Biochemist: The target is a Nocardia type II toxin-antitoxin system PemK/MazF family toxin.

Target sequence: MTSAHPDAARPRQGEVWAFAPSIAGRAAPSSLGPDLVLVVSNSRDNAMLPHIAVLPVANAPATDLTVLLEVGDPRPGMTVDVTRGRTIPKRWLVSCEGSVTRKKMREVFAAEVQYRCPEPE

Starting minibinder: SNNEEFKELIKERIEIMREAVREDARRYGMPESLEEAYLELVDIVQEVLEENYQNLDEQIIEDAFDIADYIGGSLGRQYLEIVRELVELARRN

Predicted starting complex, target first:
């Protein structure tokens, strides 16, 4: 269930946002990074902190290390890359594309856990 | 003047940044389009600094940290160094 009023000051876990890095209000060249991100940090913390944890969303083939967005998610057919997580400032968020389904968000977290799990001895 | 000292520092350090981008492009085989994007970023940085050196407020400084973290590498470090030097120069004057 998506938020009725997306708010860049309070981005929610599971929202997909267009973002634009900026320097004193001037946009950085868009080719330096992805156009879209999925918010993965906790919604409560996102409201309180100036930075959020995100994963890039891109037109790239689905692999074991990406999660395919499907009908019901924003931007069906695009993929979430769980290997390229990073922290960005909230002020770089431009417009919300909607929220992924709860099922999809669980898939993203499962993929992240698999990527970061300890290797067997 | 004080303004001239700030402008000379910006000009000198920005040229060092451009040379670092070109050096990195040759050293690491950077695609031309990516090199051009970094050079455009350096131009934006120069404009921001030239417009704001008299009043480097908290937001400008925080932007520098966020951008440096985002781009990483030697370019990110050089941007932070320019901001640090301008803050130091402003404190002395």
């Amino acid at each position: 269930m998506t938020s009725a009023h997306p708010d860049a000051a309070r981005p929610r876990q599971g929202e997909v946002w267009a973002f634009a890095p900026s320097i004193a209000g001037r946009a950085a060249p868009s080719s330096l990074g992805p156009d879209l991100v999925l918010v993965v940090s906790n919604s409560r913390d996102n409201a309180m902190l100036p930075h959020i944890a995100v994963l890039p969303v891109a037109n790239a083939p689905a692999t074991d290390l990406t999660v395919l967005l499907e009908v019901g998610d924003p931007r069906p057919g695009m993929t979430v890359d769980v290997t390229r997580g990073r922290t960005i400032p909230k002020r770089w968020l431009v417009s919300c594309e909607g929220s992924v389904t709860r099922k999809k968000m669980r898939e993203v977290f499962a993929a992240e856990v698999q990527y970061r799990c300890p290797e067997p001895e | 003047s004080n303004n001239e000292e700030f402008k000379e520092l910006i000009k000198e350090r920005i040229e060092i940044m451009r040379e670092a981008v070109r050096e990195d492009a040759r050293r690491y085989g950077m695609p031309e389009s990516l090199e051009e994007a970094y050079l455009e970023l350096v131009d934006i940085v120069q404009e921001v600094l030239e417009e704001n050196y008299q009043n480097l407020d908290e937001q400008i400084i925080e932007d520098a940290f966020d951008i440096a973290d985002y781009i990483g590498g030697s370019l990110g470090r050089q941007y932070l160094e320019i901001v640090r030097e301008l803050v130091e120069l402003a404190r002395r004057n």

Structural biologist: Every structure here, and every gain, loss or tie, is computed rather than measured.

Biochemist: What does Phe6Lys/Ala64Phe do to the binder in the first round?

Structural biologist: Predicted affinity is higher, and both mutations enter the baseline. Position 6, in helix 1, makes no stable target contact either way. In helix 3, Ala64 made none, but Phe64 reaches target Ile23, a hydrophobic loop residue that binder Leu41 now also meets. The ring is the likelier contributor, though the mutations arrive together.

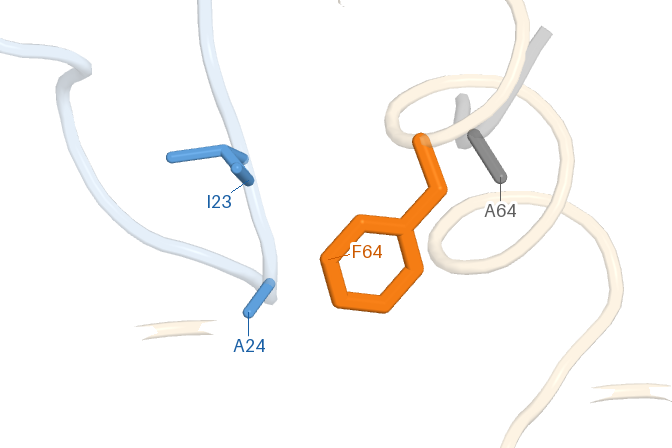
Ala64Phe beside target Ile23 and Ala24, with the old side chain gray, the new one orange and target residues blue. Here and below, any dashes link polar atoms that lie close in one sampled model; the description keeps to bonds found in a majority of the models.

Biochemist: And reversing one of them, with Phe64Ala?

Structural biologist: That is predicted to destabilize the complex greatly. Position 64 loses target Ile23, and binder Ile60 loses target Ala24. Lys6 is still present, so this isolates the value of Phe64, which stays.

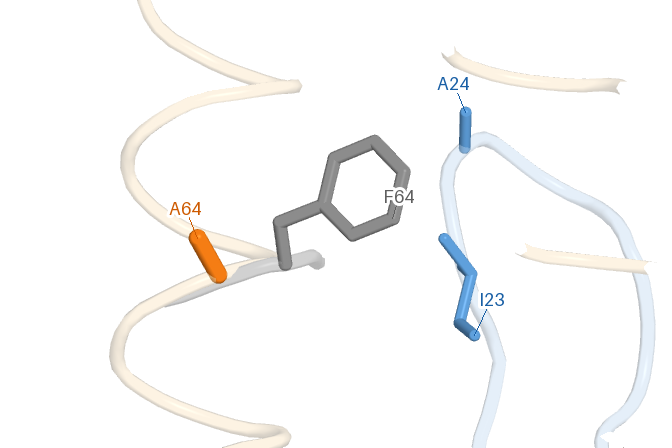
Phe64Ala beside target Ile23 and Ala24.

Biochemist: What about Ser1Met/Glu62Gln?

Structural biologist: Predicted affinity is about the same, so the baseline stands. Position 1 has no steady contact before or after. Glu62, in helix 3, forms a salt bridge and a backbone hydrogen bond with target Arg91, which neutral Gln62 only grazes. That pairing appears dispensable.

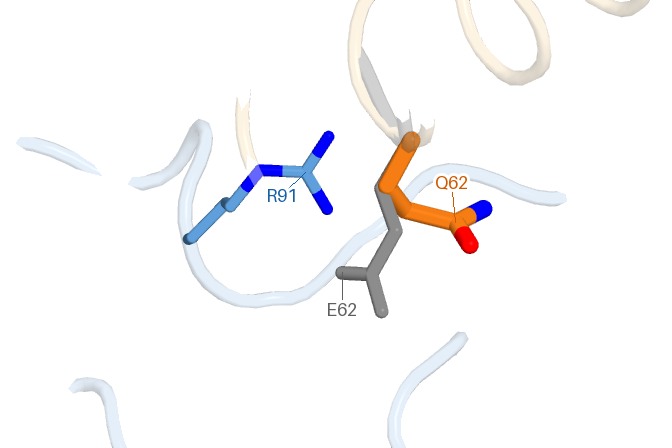
Glu62Gln beside target Arg91.

Biochemist: How does Ser33Tyr/Ala37Val fare, in helix 2?

Structural biologist: The binder is much less likely to bind, by the model. Tyr33 loses the backbone hydrogen bond Ser33 made with target Ser31. Val37 keeps target Pro29 and adds target Leu32, but binder Leu41 and Ile44 leave target Ile23. Extra bulk may disturb the helix's seating, though either mutation could be responsible.

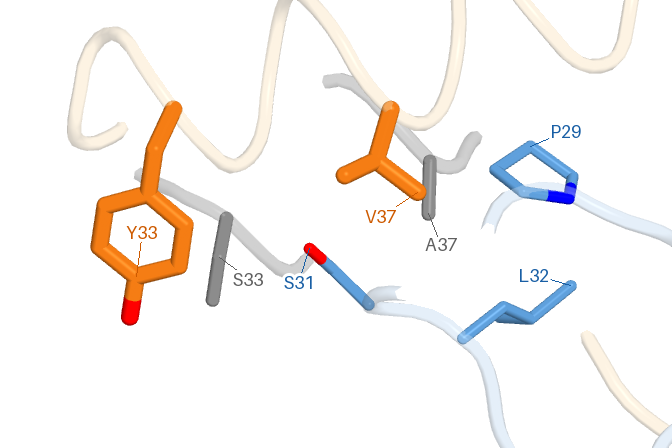
Ser33Tyr and Ala37Val beside target Pro29, Ser31 and Leu32.

Biochemist: What comes of Glu62Thr/Tyr79Leu?

Structural biologist: Predicted binding is essentially unchanged, and neither is kept. Thr62 gives up the bonds to target Arg91, again suggesting they are optional. In helix 4, Tyr79 only brushed target Ile23, so Leu79 has little contact to lose.

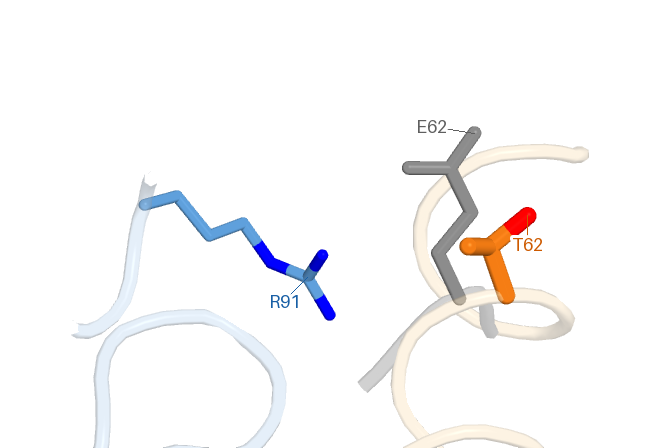
Glu62Thr beside target Arg91.

Biochemist: And Ile67Met, in helix 3?

Structural biologist: It is predicted to boost binding, and joins the baseline. Ile67 lay against target Ile23 and Trp92; Met67 keeps both and also reaches target Leu32. A longer, flexible, unbranched chain plausibly fits better among these hydrophobic groups. Binder Asp63 also gains a hydrogen bond to target Trp92, and binder Tyr70 gains one to the target's Leu32 backbone.

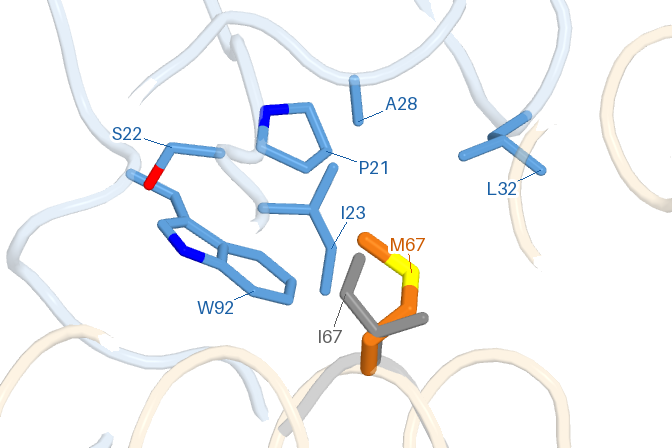
Ile67Met among target Pro21, Ser22, Ile23, Ala28, Leu32 and Trp92.

Biochemist: What happens with Leu34Glu?

Structural biologist: Predicted affinity is far lower. Leu34, in helix 2, rests against target Leu32, whereas Glu34 finds no steady partner. A carboxylate is probably a poor match for that nonpolar surface. Binder Leu41 and Ile44 also lose target Ile23, so the change extends along the helix.

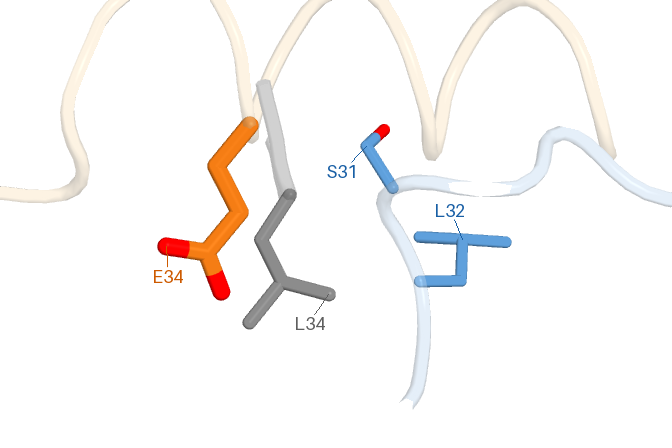
Leu34Glu beside target Ser31 and Leu32.

Biochemist: How about Ala37Val/Glu62Tyr?

Structural biologist: The pair is predicted to diminish binding sharply. Val37 touches target Pro29 and Leu32, as alanine does in this baseline, but binder Ser33 and Leu34 lose their hold on target Ser31 and Leu32. Tyr62 only skims target Arg91. Earlier replacements at 62 were tolerated, so I suspect valine, although tyrosine's bulk could also matter.

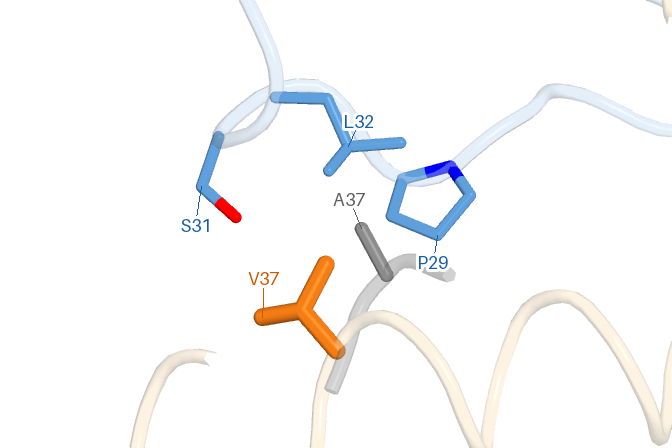
Ala37Val beside target Pro29, Ser31 and Leu32.

Biochemist: What does Asp69His do?

Structural biologist: By the model, binding becomes far less likely. Asp69, in helix 3, has only a marginal contact with target Thr87, and His69 has no stable one. Several helix 2 contacts disappear too, but the local change doesn't explain so large a drop.

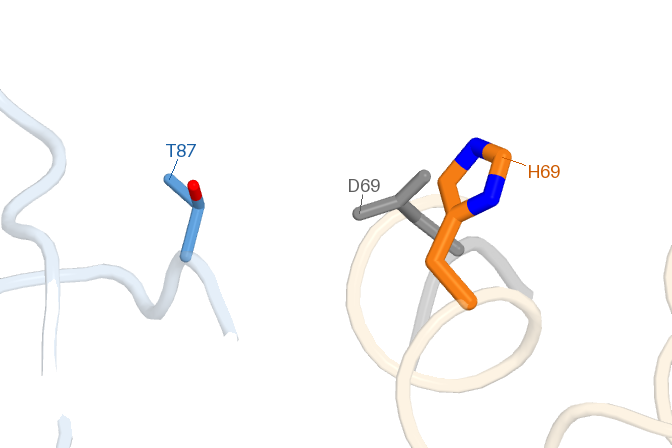
Asp69His beside target Thr87.

Biochemist: And Phe64Leu?

Structural biologist: Predicted affinity is lower, though the drop is less severe than with alanine earlier. Leu64 still meets target Ile23, and binder Tyr79 now leans on it too. The comparison suggests that hydrophobic bulk matters here, with the broad phenyl ring covering the site best.

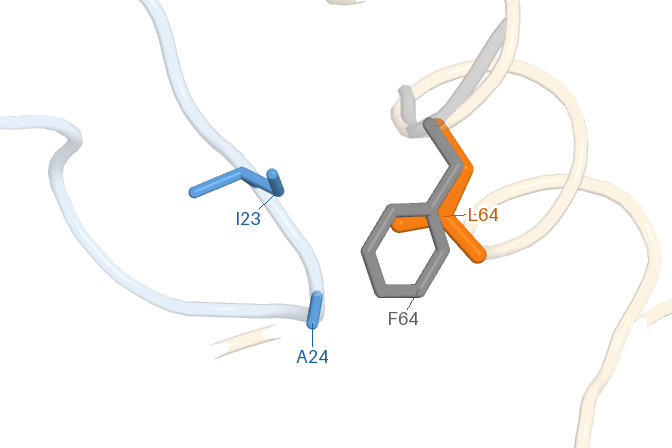
Phe64Leu beside target Ile23 and Ala24.

Biochemist: What is the result of Tyr38Ser?

Structural biologist: It is predicted to destabilize the complex. Tyr38, in helix 2, lies against target Leu32, which little Ser38 scarcely reaches. Removing the ring probably leaves that leucine less buried, and binder Leu41 and Ile44 slip off target Ile23 as well.

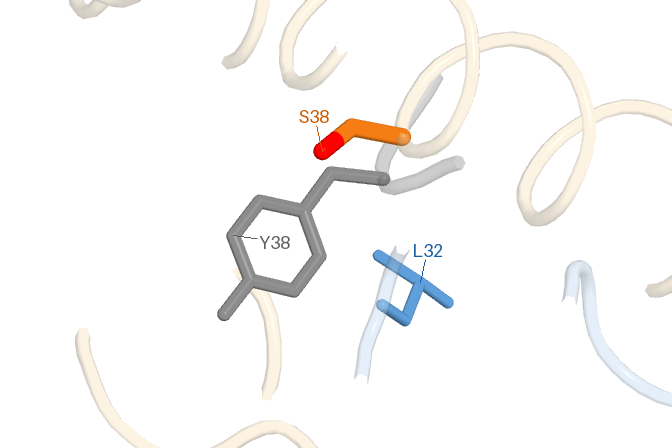
Tyr38Ser beside target Leu32.

Biochemist: How does Glu62Ile/Asp66Glu compare with the baseline?

Structural biologist: Its predicted affinity is much lower. Ile62 loses target Arg91 altogether. Glu66, in helix 3, preserves aspartate's hydrogen bond to target His51, its salt bridge to target Arg91 and its packing with target Pro89 and Trp92, but no longer nestles against His51. The longer acid may fit poorly, though this round cannot separate the mutations.

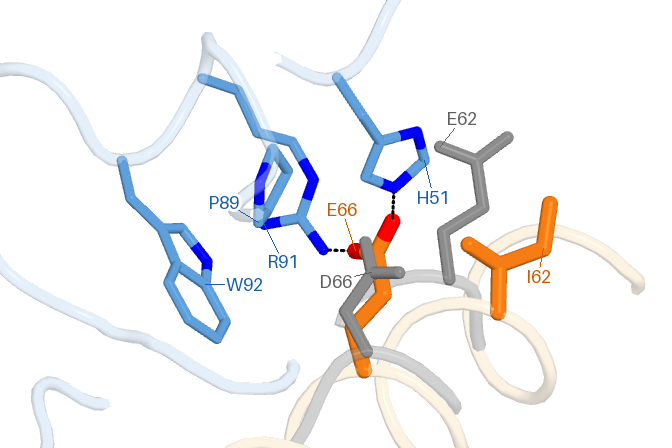
Glu62Ile and Asp66Glu beside target His51, Pro89, Arg91 and Trp92.

Biochemist: And Ala37Arg?

Structural biologist: Binding is predicted to diminish greatly. Arg37 keeps target Leu32 and forms a salt bridge with target Asp35, but loses target Pro29. The whole binder shifts, and its Leu34 and Tyr38 come away from target Leu32. The new charge pair apparently cannot repay the disrupted packing.

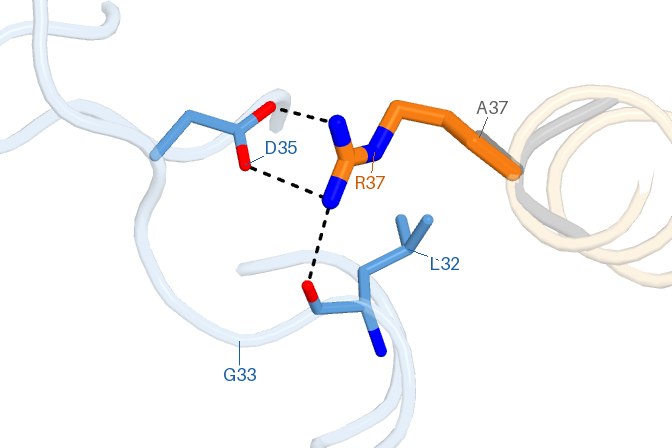
Ala37Arg beside target Leu32, Gly33 and Asp35, with the old binder laid onto the new pose.

Biochemist: What about Met67Phe/Val83Ile?

Structural biologist: This variant is far less likely to bind, by the model. Phe67 keeps target Ile23 but trades target Leu32 and Trp92 for Ser22 and Ala28. Position 83, in helix 4, has no steady target contact either way. A rigid ring may not fit where methionine bends, though Ile83 could affect the binder's own fold.

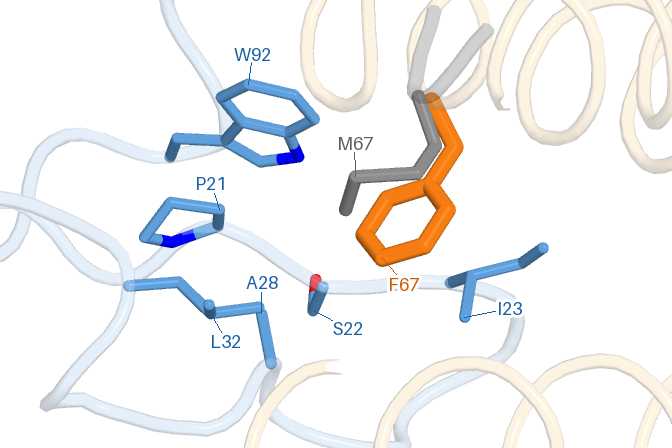
Met67Phe among target Pro21, Ser22, Ile23, Ala28, Leu32 and Trp92.

Biochemist: Where does Ala37Ile/Glu47Tyr land?

Structural biologist: Far below the baseline in predicted affinity. Ile37 retains target Leu32 but loses target Pro29, while Tyr47, further along helix 2, gives up glutamate's salt bridge with target Arg26. The binder shifts, and its Leu34 and Tyr38 leave target Leu32. That echoes Arg37 and suggests crowding, but the missing bridge may contribute.

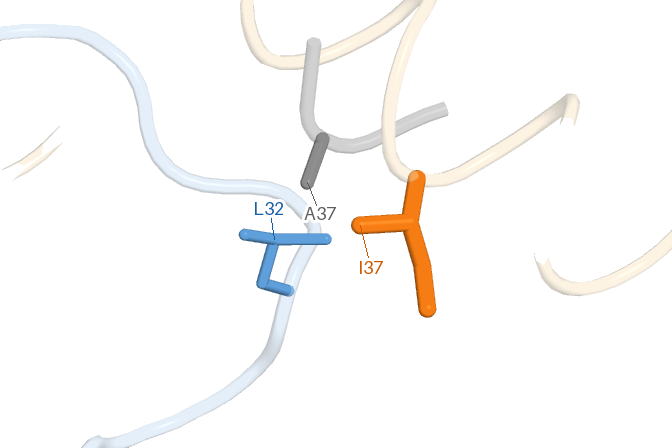
Ala37Ile beside target Leu32, with the old binder laid onto the new pose.

Biochemist: What does Asp63Tyr do?

Structural biologist: It is predicted to destabilize the complex severely. Asp63, in helix 3, hydrogen-bonds to target Ser22 and Trp92 and pairs with target Arg91. With Tyr63 the binder cannot be placed reliably, so its new contacts are unknown. Presumably a large, uncharged ring cannot replace a compact acid in that polar network.

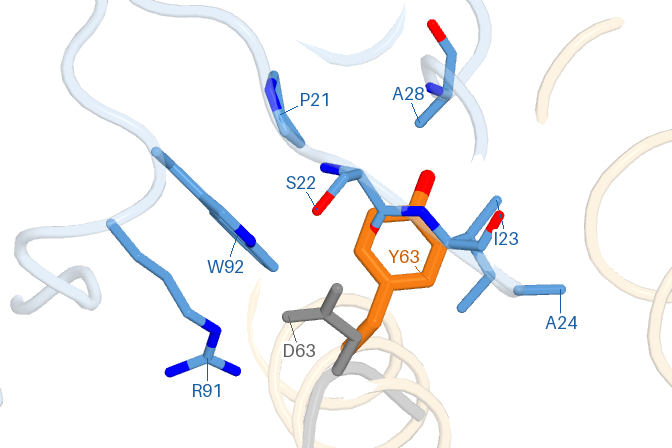
Asp63Tyr near target Ser22, Arg91 and Trp92, with the variant laid onto the earlier design's pose.

Biochemist: And Glu40Leu/Glu47Trp, in helix 2?

Structural biologist: Predicted affinity is much lower. Leu40 touches target Pro29 as glutamate did, and Trp47 lies against target Arg26 in place of the salt bridge. Binder Asp63 also loses its hydrogen bonds to target Ser22 and Trp92. Removing negative charge near the arginine may be costly, but neither mutation appears alone.

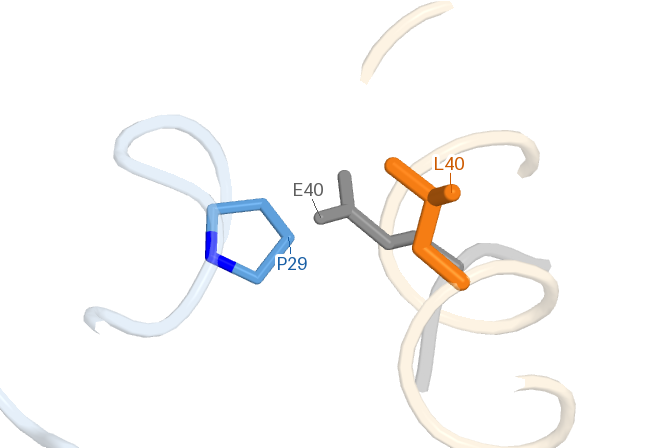
Glu40Leu beside target Pro29.

Biochemist: How does Ile44Thr fare?

Structural biologist: It is predicted to diminish binding substantially. Ile44, in helix 2, spans target Ile23 and Arg26, while the smaller, more polar Thr44 keeps only the arginine. Binder Leu41 also loses target Ile23, suggesting that the hydrophobic cluster around it loosens.

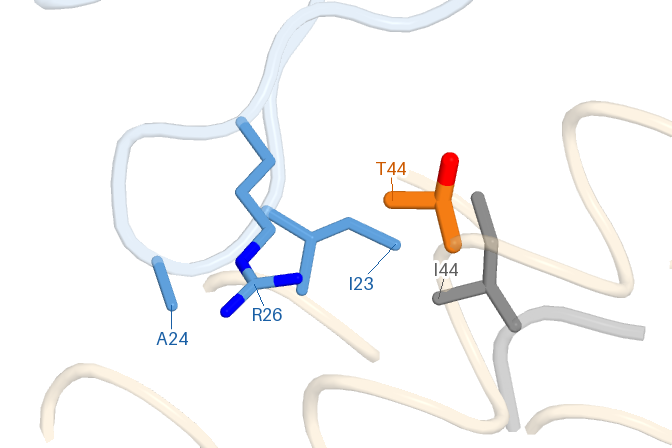
Ile44Thr beside target Ile23, Ala24 and Arg26.

Biochemist: Which design is best overall?

Structural biologist: The baseline carrying Phe6Lys/Ala64Phe/Ile67Met. Its predicted affinity is far higher than the starting design's, and its interface is modelled with confidence.

Final sequence: SNNEEKKELIKERIEIMREAVREDARRYGMPESLEEAYLELVDIVQEVLEENYQNLDEQIIEDFFDMADYIGGSLGRQYLEIVRELVELARRN

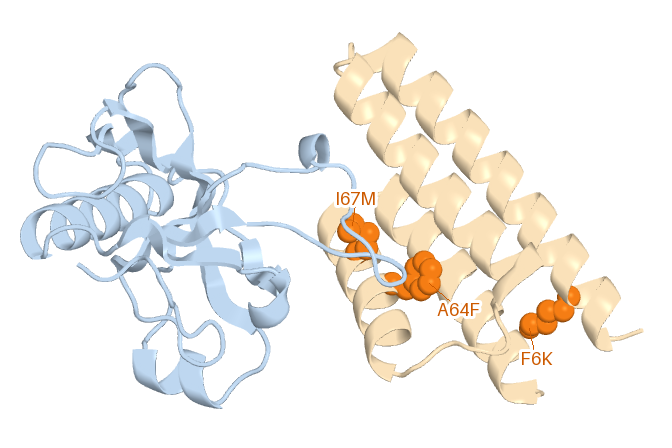
The whole final complex, with the target pale blue, the binder pale orange and side chains that differ from the start as orange spheres.

Biochemist: So what does this target want from a binder?

Structural biologist: The predictions favor hydrophobic cover for target Ile23 and Leu32, supplied by helices 2 and 3. Binder Phe64 and Ile44 meet the former, Leu34 and Tyr38 the latter, and Leu41 and flexible Met67 span both. Binder Tyr70, never varied, extends the interface across target Phe19, Arg86, Ile88 and Trp92.

They also favor keeping certain binder acids: Asp63 for target Ser22, Arg91 and Trp92 and, less certainly, Asp66 for target His51 and Arg91 and Glu47 for target Arg26. Binder Asp69 is favored over histidine for unclear reasons, while position 62 tolerates glutamine or threonine.

Position 37 seems to need a small residue, since every variant with something larger than alanine there has much lower predicted affinity. The predictions argue against crowding that spot, putting a ring at 63 or probably 67, and replacing the side chains around target Ile23 and Leu32 with small or charged ones.